The target is an ACT domain-containing protein from Mycobacteriales.

Target sequence: MRTAVVRVGVDPAGELGAEQLSDGMATLRELLGDRGAEVLDNQLAELPAHRREVEVLIAGDDAPELQAIAMDLCAKAFGTSPAAGVVTFVSRGTDEDVRGVLAGFGLTGDIERTVDGEGWDVVTVTLDKADLARIPESRVHTALEASLNCEVHIRTV

Starting minibinder: MSKEKKIKIYKELLEILQGSTANELPKVLPFVKNNEEYYAAISSNKILKRKYERKIQYLKDPDATSVEKYQLLENAKEAVLKAIEKEEQ

Predicted starting complex, target first:
Amino acid sequence: MRTAVVRVGVDPAGELGAEQLSDGMATLRELLGDRGAEVLDNQLAELPAHRREVEVLIAGDDAPELQAIAMDLCAKAFGTSPAAGVVTFVSRGTDEDVRGVLAGFGLTGDIERTVDGEGWDVVTVTLDKADLARIPESRVHTALEASLNCEVHIRTV
Amino acid sequence: MSKEKKIKIYKELLEILQGSTANELPKVLPFVKNNEEYYAAISSNKILKRKYERKIQYLKDPDATSVEKYQLLENAKEAVLKAIEKEEQ
């Protein structure tokens, strides 16, 4: 069973002020806690209304079902008509998940897994140097390290 | 440091991480580093030490997303669990 990240626009019509957004978040955390789910921290009041999106972490494999659950809880918590956002899944560190991270940056690359002389898993990702002209290597590296629980090296060609 | 003391410290570290949120991680990891006993136990396992130090470095990235922080927290818990398993073999 995987963990989904369900994104929900909680105030698309711009109806709520900062106090109402804070109260809605507190209510949402309570409702999610009752289900063993959670919501990632955010700064909704600092966003324009159309970008007031929460990220709900909920266990399951059926994205439409999990989206419906998160939408219902957000409607209850904020008293609004929420907008559906993107559903993604928390990485398990497979090569497919790594390719997904790269694709999110618009990148493709070769993945090589090795074990060094001390028994460490090391993943080397080979990228086209031209592709990194528009994306800081450090951002790609952080995302890959978060996705993988091992040492990551980026090599350019 | 003795095997039994390492296991005790690793279990304490795991409890701290299990009680933490992803956004607390930038505070938790430096706190652990500043504790002499905890950092000594971490440093006695080269895999755990390297993973710990890399996570501190990545949490300095101001552009790290909430999902990336969540992932880093889960990875930290797994690294400590594997260190416990290694000592218990």

All structures here are predicted, and every outcome is computed from them rather than measured.

Trial 1 makes the binder mutations Asp63Gly, Ser66Asn and Glu68Pro. Asp63 and Ser66 only graze the target, while Glu68 forms a salt bridge with target Arg139 and rests on Ala143 and Ala146. The set is predicted to diminish binding and is dropped. No reliable pose emerges. Proline removes the charge and may strain the helix, but its share is unknown.

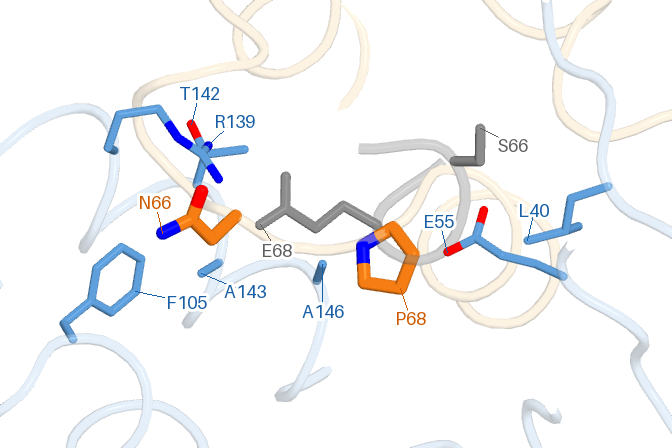
Glu68Pro and Ser66Asn laid onto the earlier pose near target Leu40 and Arg139, with old side chains gray, new ones orange and target residues blue. The close-ups each come from a single predicted structure, whose polar contacts are dashed; only those that persist from model to model count as bonds in the text.

Trial 2 pairs Asp61Gly with Glu68Asp. Both original residues form salt bridges with target Arg139, and Asp61 also hydrogen-bonds to Thr142. The predicted effect is negative, so the starting sequence remains the working design. The pose is uncertain, but deleting one acid and shortening the other plausibly leaves Arg139 poorly matched.

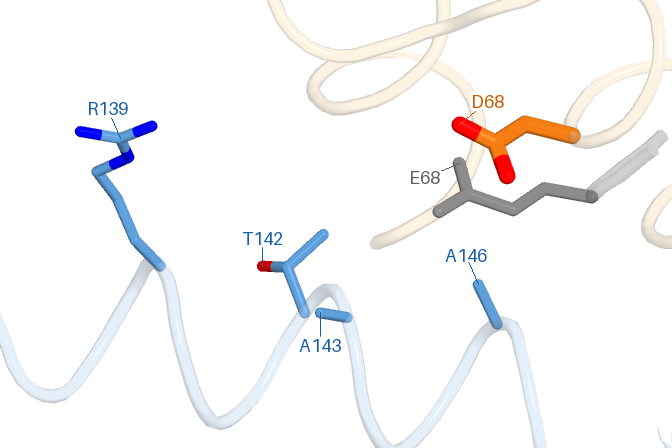
Glu68Asp with target Arg139, Thr142, Ala143 and Ala146.

Trial 3 is Val67Leu, at a helix position lying against target Val5. It is computed to be favorable and enters the working design. Leucine reaches both Val5 and Leu40, probably covering this hydrophobic strand-and-loop patch more fully.

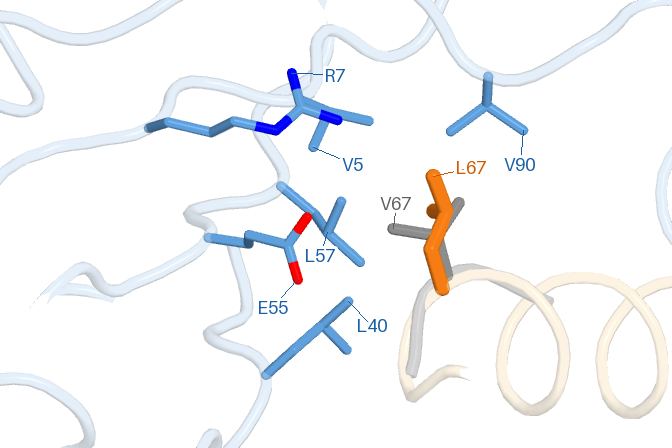
Val67Leu with target Val5, Leu40 and Leu57.

Trial 4 combines Lys51Arg and Tyr58His. Lys51 hydrogen-bonds to target Asn149, while Tyr58 lies along His141, Thr142 and Glu145 and hydrogen-bonds to His141. The pair is predicted to boost binding, and both are kept. His58 retains the packing and bonds to Thr142, whereas Arg51 makes only glancing contact. A compact polar ring may suit this target helix, though either mutation could be responsible.

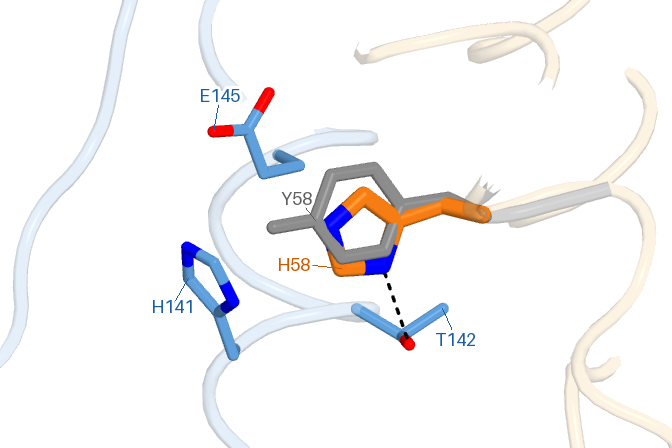
Tyr58His with target His141, Thr142 and Glu145.

Trial 5 introduces Lys46Leu, His58Gln and Tyr70Leu. Lys46 pairs with target Glu118 and touches Trp120, His58 sits at Thr142, and Tyr70 covers Leu40 and Leu57 while bonding to Glu38. The predicted effect is strongly negative, and none is retained. The model finds no convincing pose. Losing two rings that lie against the target is a possible cause.

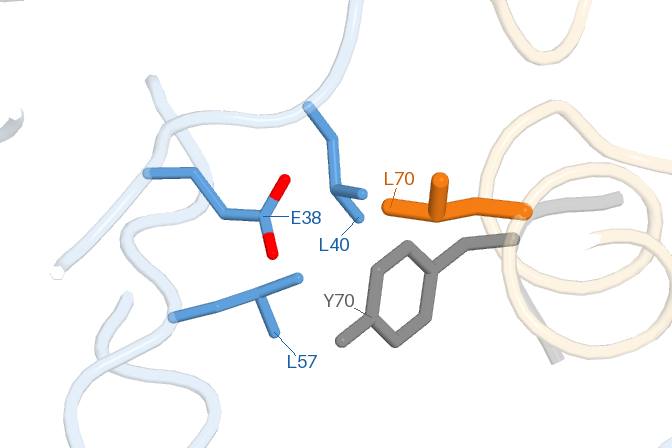
Tyr70Leu laid onto the earlier pose, with target Glu38, Leu40 and Leu57.

Trial 6 tries Lys46Pro and Ile47Ser, where the lysine pairs with target Glu118 and both residues touch Trp120. Predicted binding is about unchanged, as is the working design. Pro46 has no lasting contact, but Ser47 hydrogen-bonds to target Asp116 and still meets Trp120, so gains and losses may cancel.

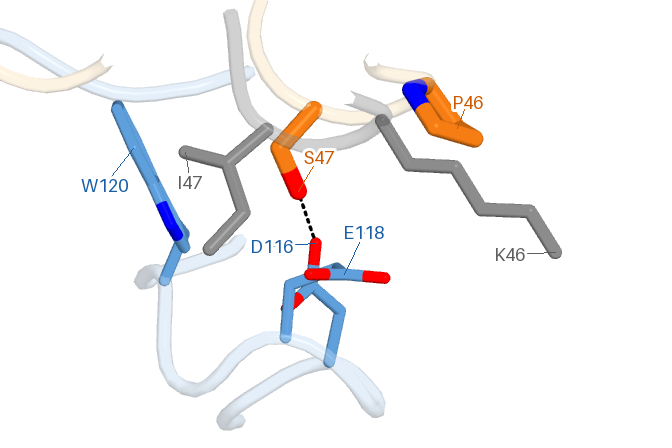
Ile47Ser and Lys46Pro with target Asp116, Glu118 and Trp120.

Trial 7 brings Ser66Val, Glu68Val and Gln71Thr. Ser66 bonds to the backbone of target Asp41, Glu68 pairs with Arg139, and Gln71 touches Val90 and bonds to the Ala146 backbone. Together they are computed to be highly unfavorable and are discarded. No dependable pose is found. All three replacements are beta-branched, which helices tend to disfavor, and the valines cannot make the original polar bonds.

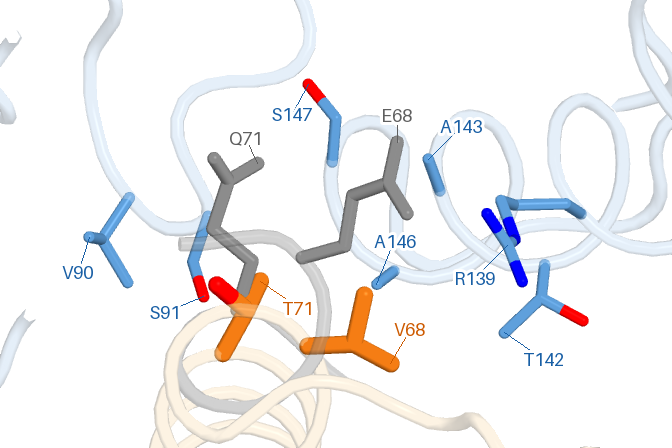
Gln71Thr and Glu68Val with target Val90, Arg139 and Ala146.

In trial 8, Leu67Glu replaces the side chain covering target Val5 and Leu40. This is predicted to diminish binding, so leucine stays. Glutamate gains a salt bridge to target Arg7 and a hydrogen bond to Thr88, but leaves Leu40, and neighboring binder residues Ser66 and Tyr70 lose hydrogen bonds. Hydrophobic coverage appears to be worth more here than a new charge pair.

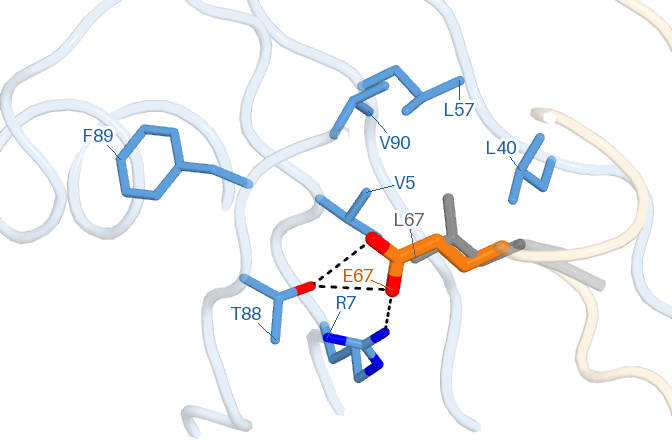
Leu67Glu with target Val5, Arg7, Leu40 and Thr88.

Trial 9 joins Ile47Val and Asn75Gln. Ile47 rests on target Trp120, while Asn75 touches Asn149 and bonds to the Ala146 backbone. The predicted effect is neutral, and neither is adopted. These conservative replacements preserve the contacts, and Gln75 adds a bond to the target Leu148 backbone without evident benefit.

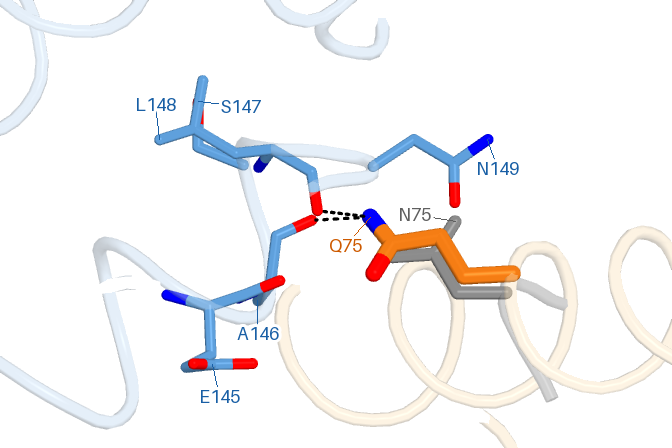
Asn75Gln with target Ala146, Leu148 and Asn149.

Trial 10 makes Ile47Ser alone, again changing a contact with target Trp120. It is computed to be unfavorable and is set aside. Serine bonds to target Asp116 and Glu118, but binder Lys46 and Arg50 slip off Trp120. In this sequence, the polar gains may not repay the lost packing.

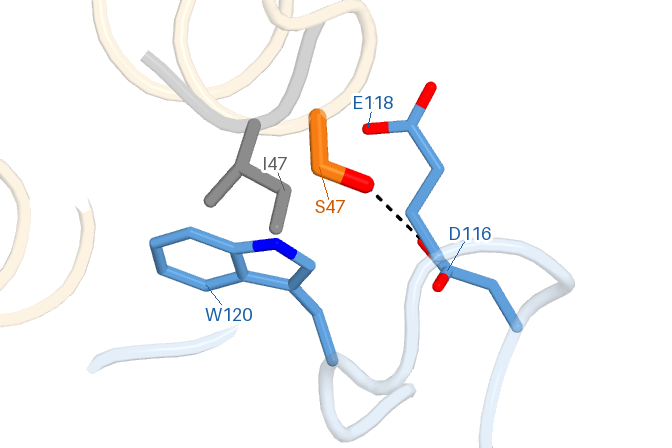
Ile47Ser with target Asp116, Glu118 and Trp120.

Trial 11 isolates Lys46Pro, at the lysine touching target Glu118 and Trp120. Little changes in predicted binding, and the working design keeps lysine. Proline holds no stable contact, which suggests that the salt bridge is dispensable.

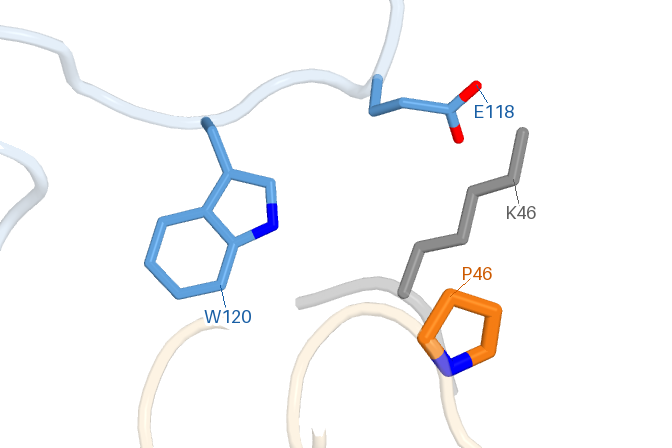
Lys46Pro with target Glu118 and Trp120.

Trial 12 is Asn45Ser, in a binder loop position with no persistent target contact. The predicted effect is positive, and serine is carried forward. It makes no steady contact either, though binder Lys46 shifts from target Trp120 toward Glu118 and Arg51 settles on Trp120. The contacts offer no clear explanation; serine might help cap the following helix.

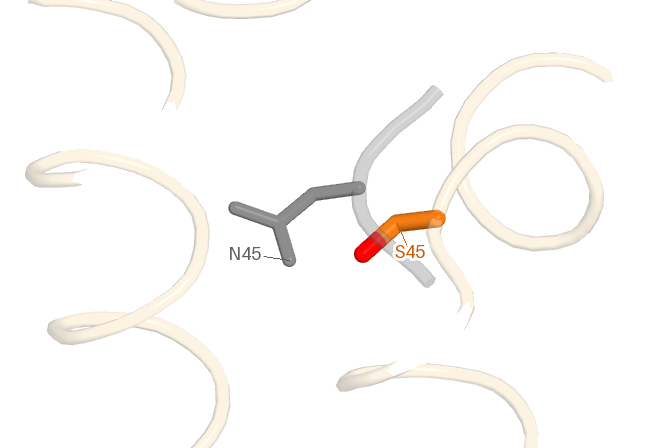
Asn45Ser, with no target residue close enough to draw.

Trial 13, Tyr70Trp, enlarges the ring that covers target Leu40 and Leu57 and bonds to Glu38. The change is computed to be neutral and is not kept. Tryptophan preserves these contacts and reaches target Val90, but binder Gln71 loses Val90, so the extra bulk may merely redistribute packing.

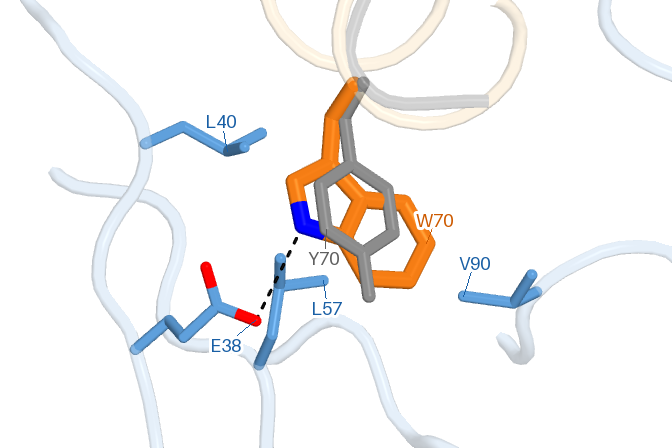
Tyr70Trp with target Glu38, Leu40, Leu57 and Val90.

Trial 14 groups Pro30Glu, Ile47Ser and Leu73His. Of the original residues, only Ile47 consistently touches the target, at Trp120. The combination is predicted to boost binding and becomes the working design. Glu30 and His73 make no regular contact. Ser47 bonds to target Asp116 and Glu118, binder Ser45 and the Lys46 backbone also engage Glu118, and binder Leu48 meets Trp120. Given trial 10, Ser47 seems to depend on its context, perhaps on Ser45, but no single mutation can take the credit.

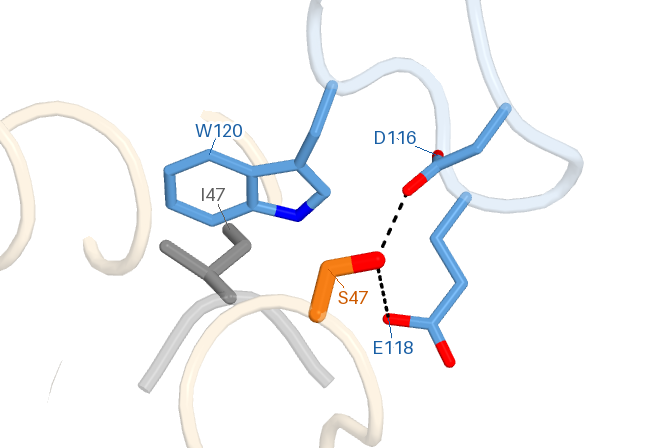
Ile47Ser with target Asp116, Glu118 and Trp120.

Trial 15 applies Ser44Ala, Tyr52Val and Tyr70Trp. The first two positions have no sustained target contact, and Tyr70 lies on target Leu40 and Leu57. Predicted binding holds level, so the working design stands. Trp70 adds target Glu38 and Val90, while binder Ser47 loses its bonds to Glu118. Again the larger ring appears tolerated.

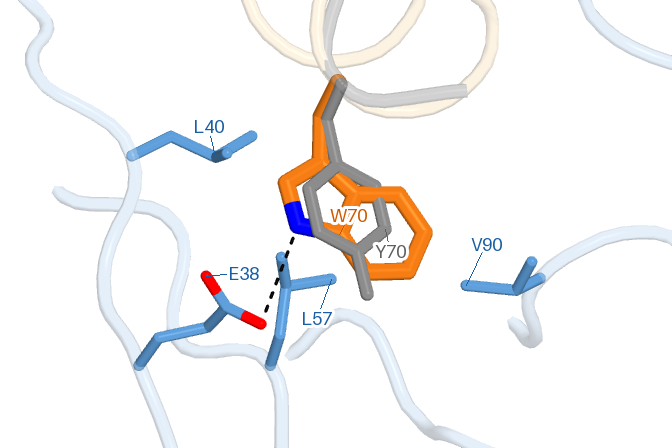
Tyr70Trp with target Glu38, Leu40, Leu57 and Val90.

Trial 16 consists of Arg50Glu, Ser66Ala and Lys82Gly. Arg50 forms salt bridges with target Asp116 and Glu151, Ser66 bonds to Asn42 and the Asp41 backbone, and Lys82 rests on Trp120. The set is computed to be unfavorable and is rejected. Glu50 puts a negative charge beside Glu151, Ala66 retains only packing on target Leu40, and Gly82 scarcely reaches Trp120. Any of these could contribute.

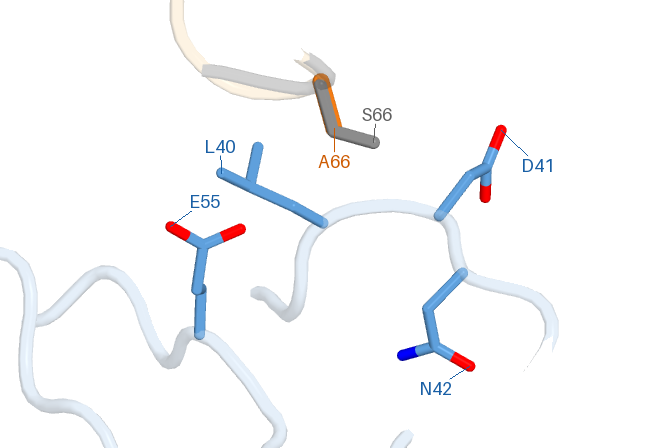
Ser66Ala with target Leu40, Asp41, Asn42 and Glu55.

Trial 17 is Tyr70Glu, at the ring over target Leu40 and Leu57. It is predicted to diminish binding sharply, so tyrosine remains. Glutamate keeps no stable contact. It probably leaves the leucines uncovered, and its charge is a poor match for nearby target Glu38.

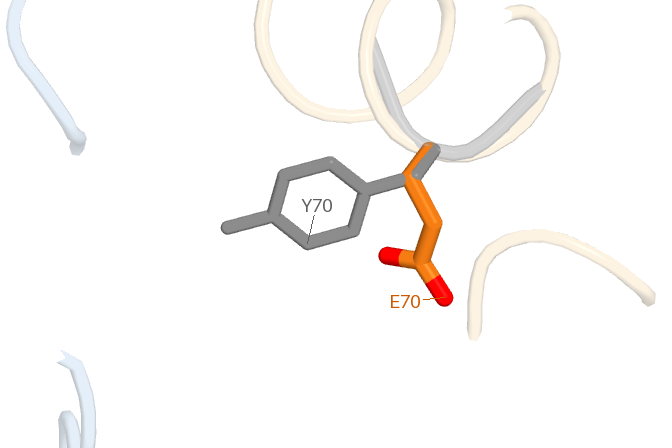
Tyr70Glu with the old binder laid onto the new pose and no target residue close enough to draw.

The best design overall comes from trial 14 and carries Pro30Glu, Asn45Ser, Ile47Ser, Lys51Arg, Tyr58His, Val67Leu and Leu73His. Its interface is confidently modelled, and it is predicted to bind far better than the start.

Final sequence: MSKEKKIKIYKELLEILQGSTANELPKVLEFVKNNEEYYAAISSSKSLKRRYERKIQHLKDPDATSLEKYQLHENAKEAVLKAIEKEEQ

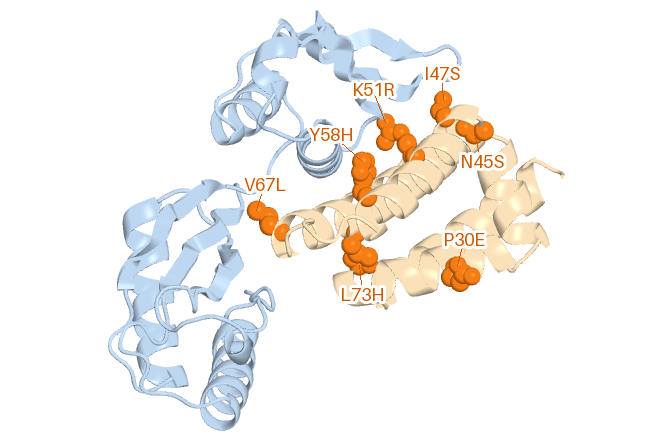
The final complex, with the target pale blue, the binder pale orange and side chains that differ from the start as orange spheres.

The predictions favor hydrophobic coverage of target Val5, Leu40 and Leu57, with leucine at binder position 67 and tyrosine or tryptophan at 70. Single mutations give the clearest warning here: avoid glutamate at either position.

Along the target helix, the favored design keeps acids at binder 61 and 68 facing Arg139, histidine at 58 against Thr142, and Gln71, Leu72 and Asn75 around Ala146. Binder Arg50 and Arg54 complement target Asp116, Glu145 and Glu151, and Ser66 bonds to the target loop at Asp41 and Asn42. The evidence here comes from modelled contacts and combined mutations, which argue against removing these polar partners, reversing their charges or placing proline at 68.

Around target Glu118 and Trp120, the predictions favor serine at binder 45 and tolerate proline at 46. They support serine at 47 only alongside other changes, in a design where binder Leu48, Arg51, Lys82 and Lys86 also pack against the tryptophan.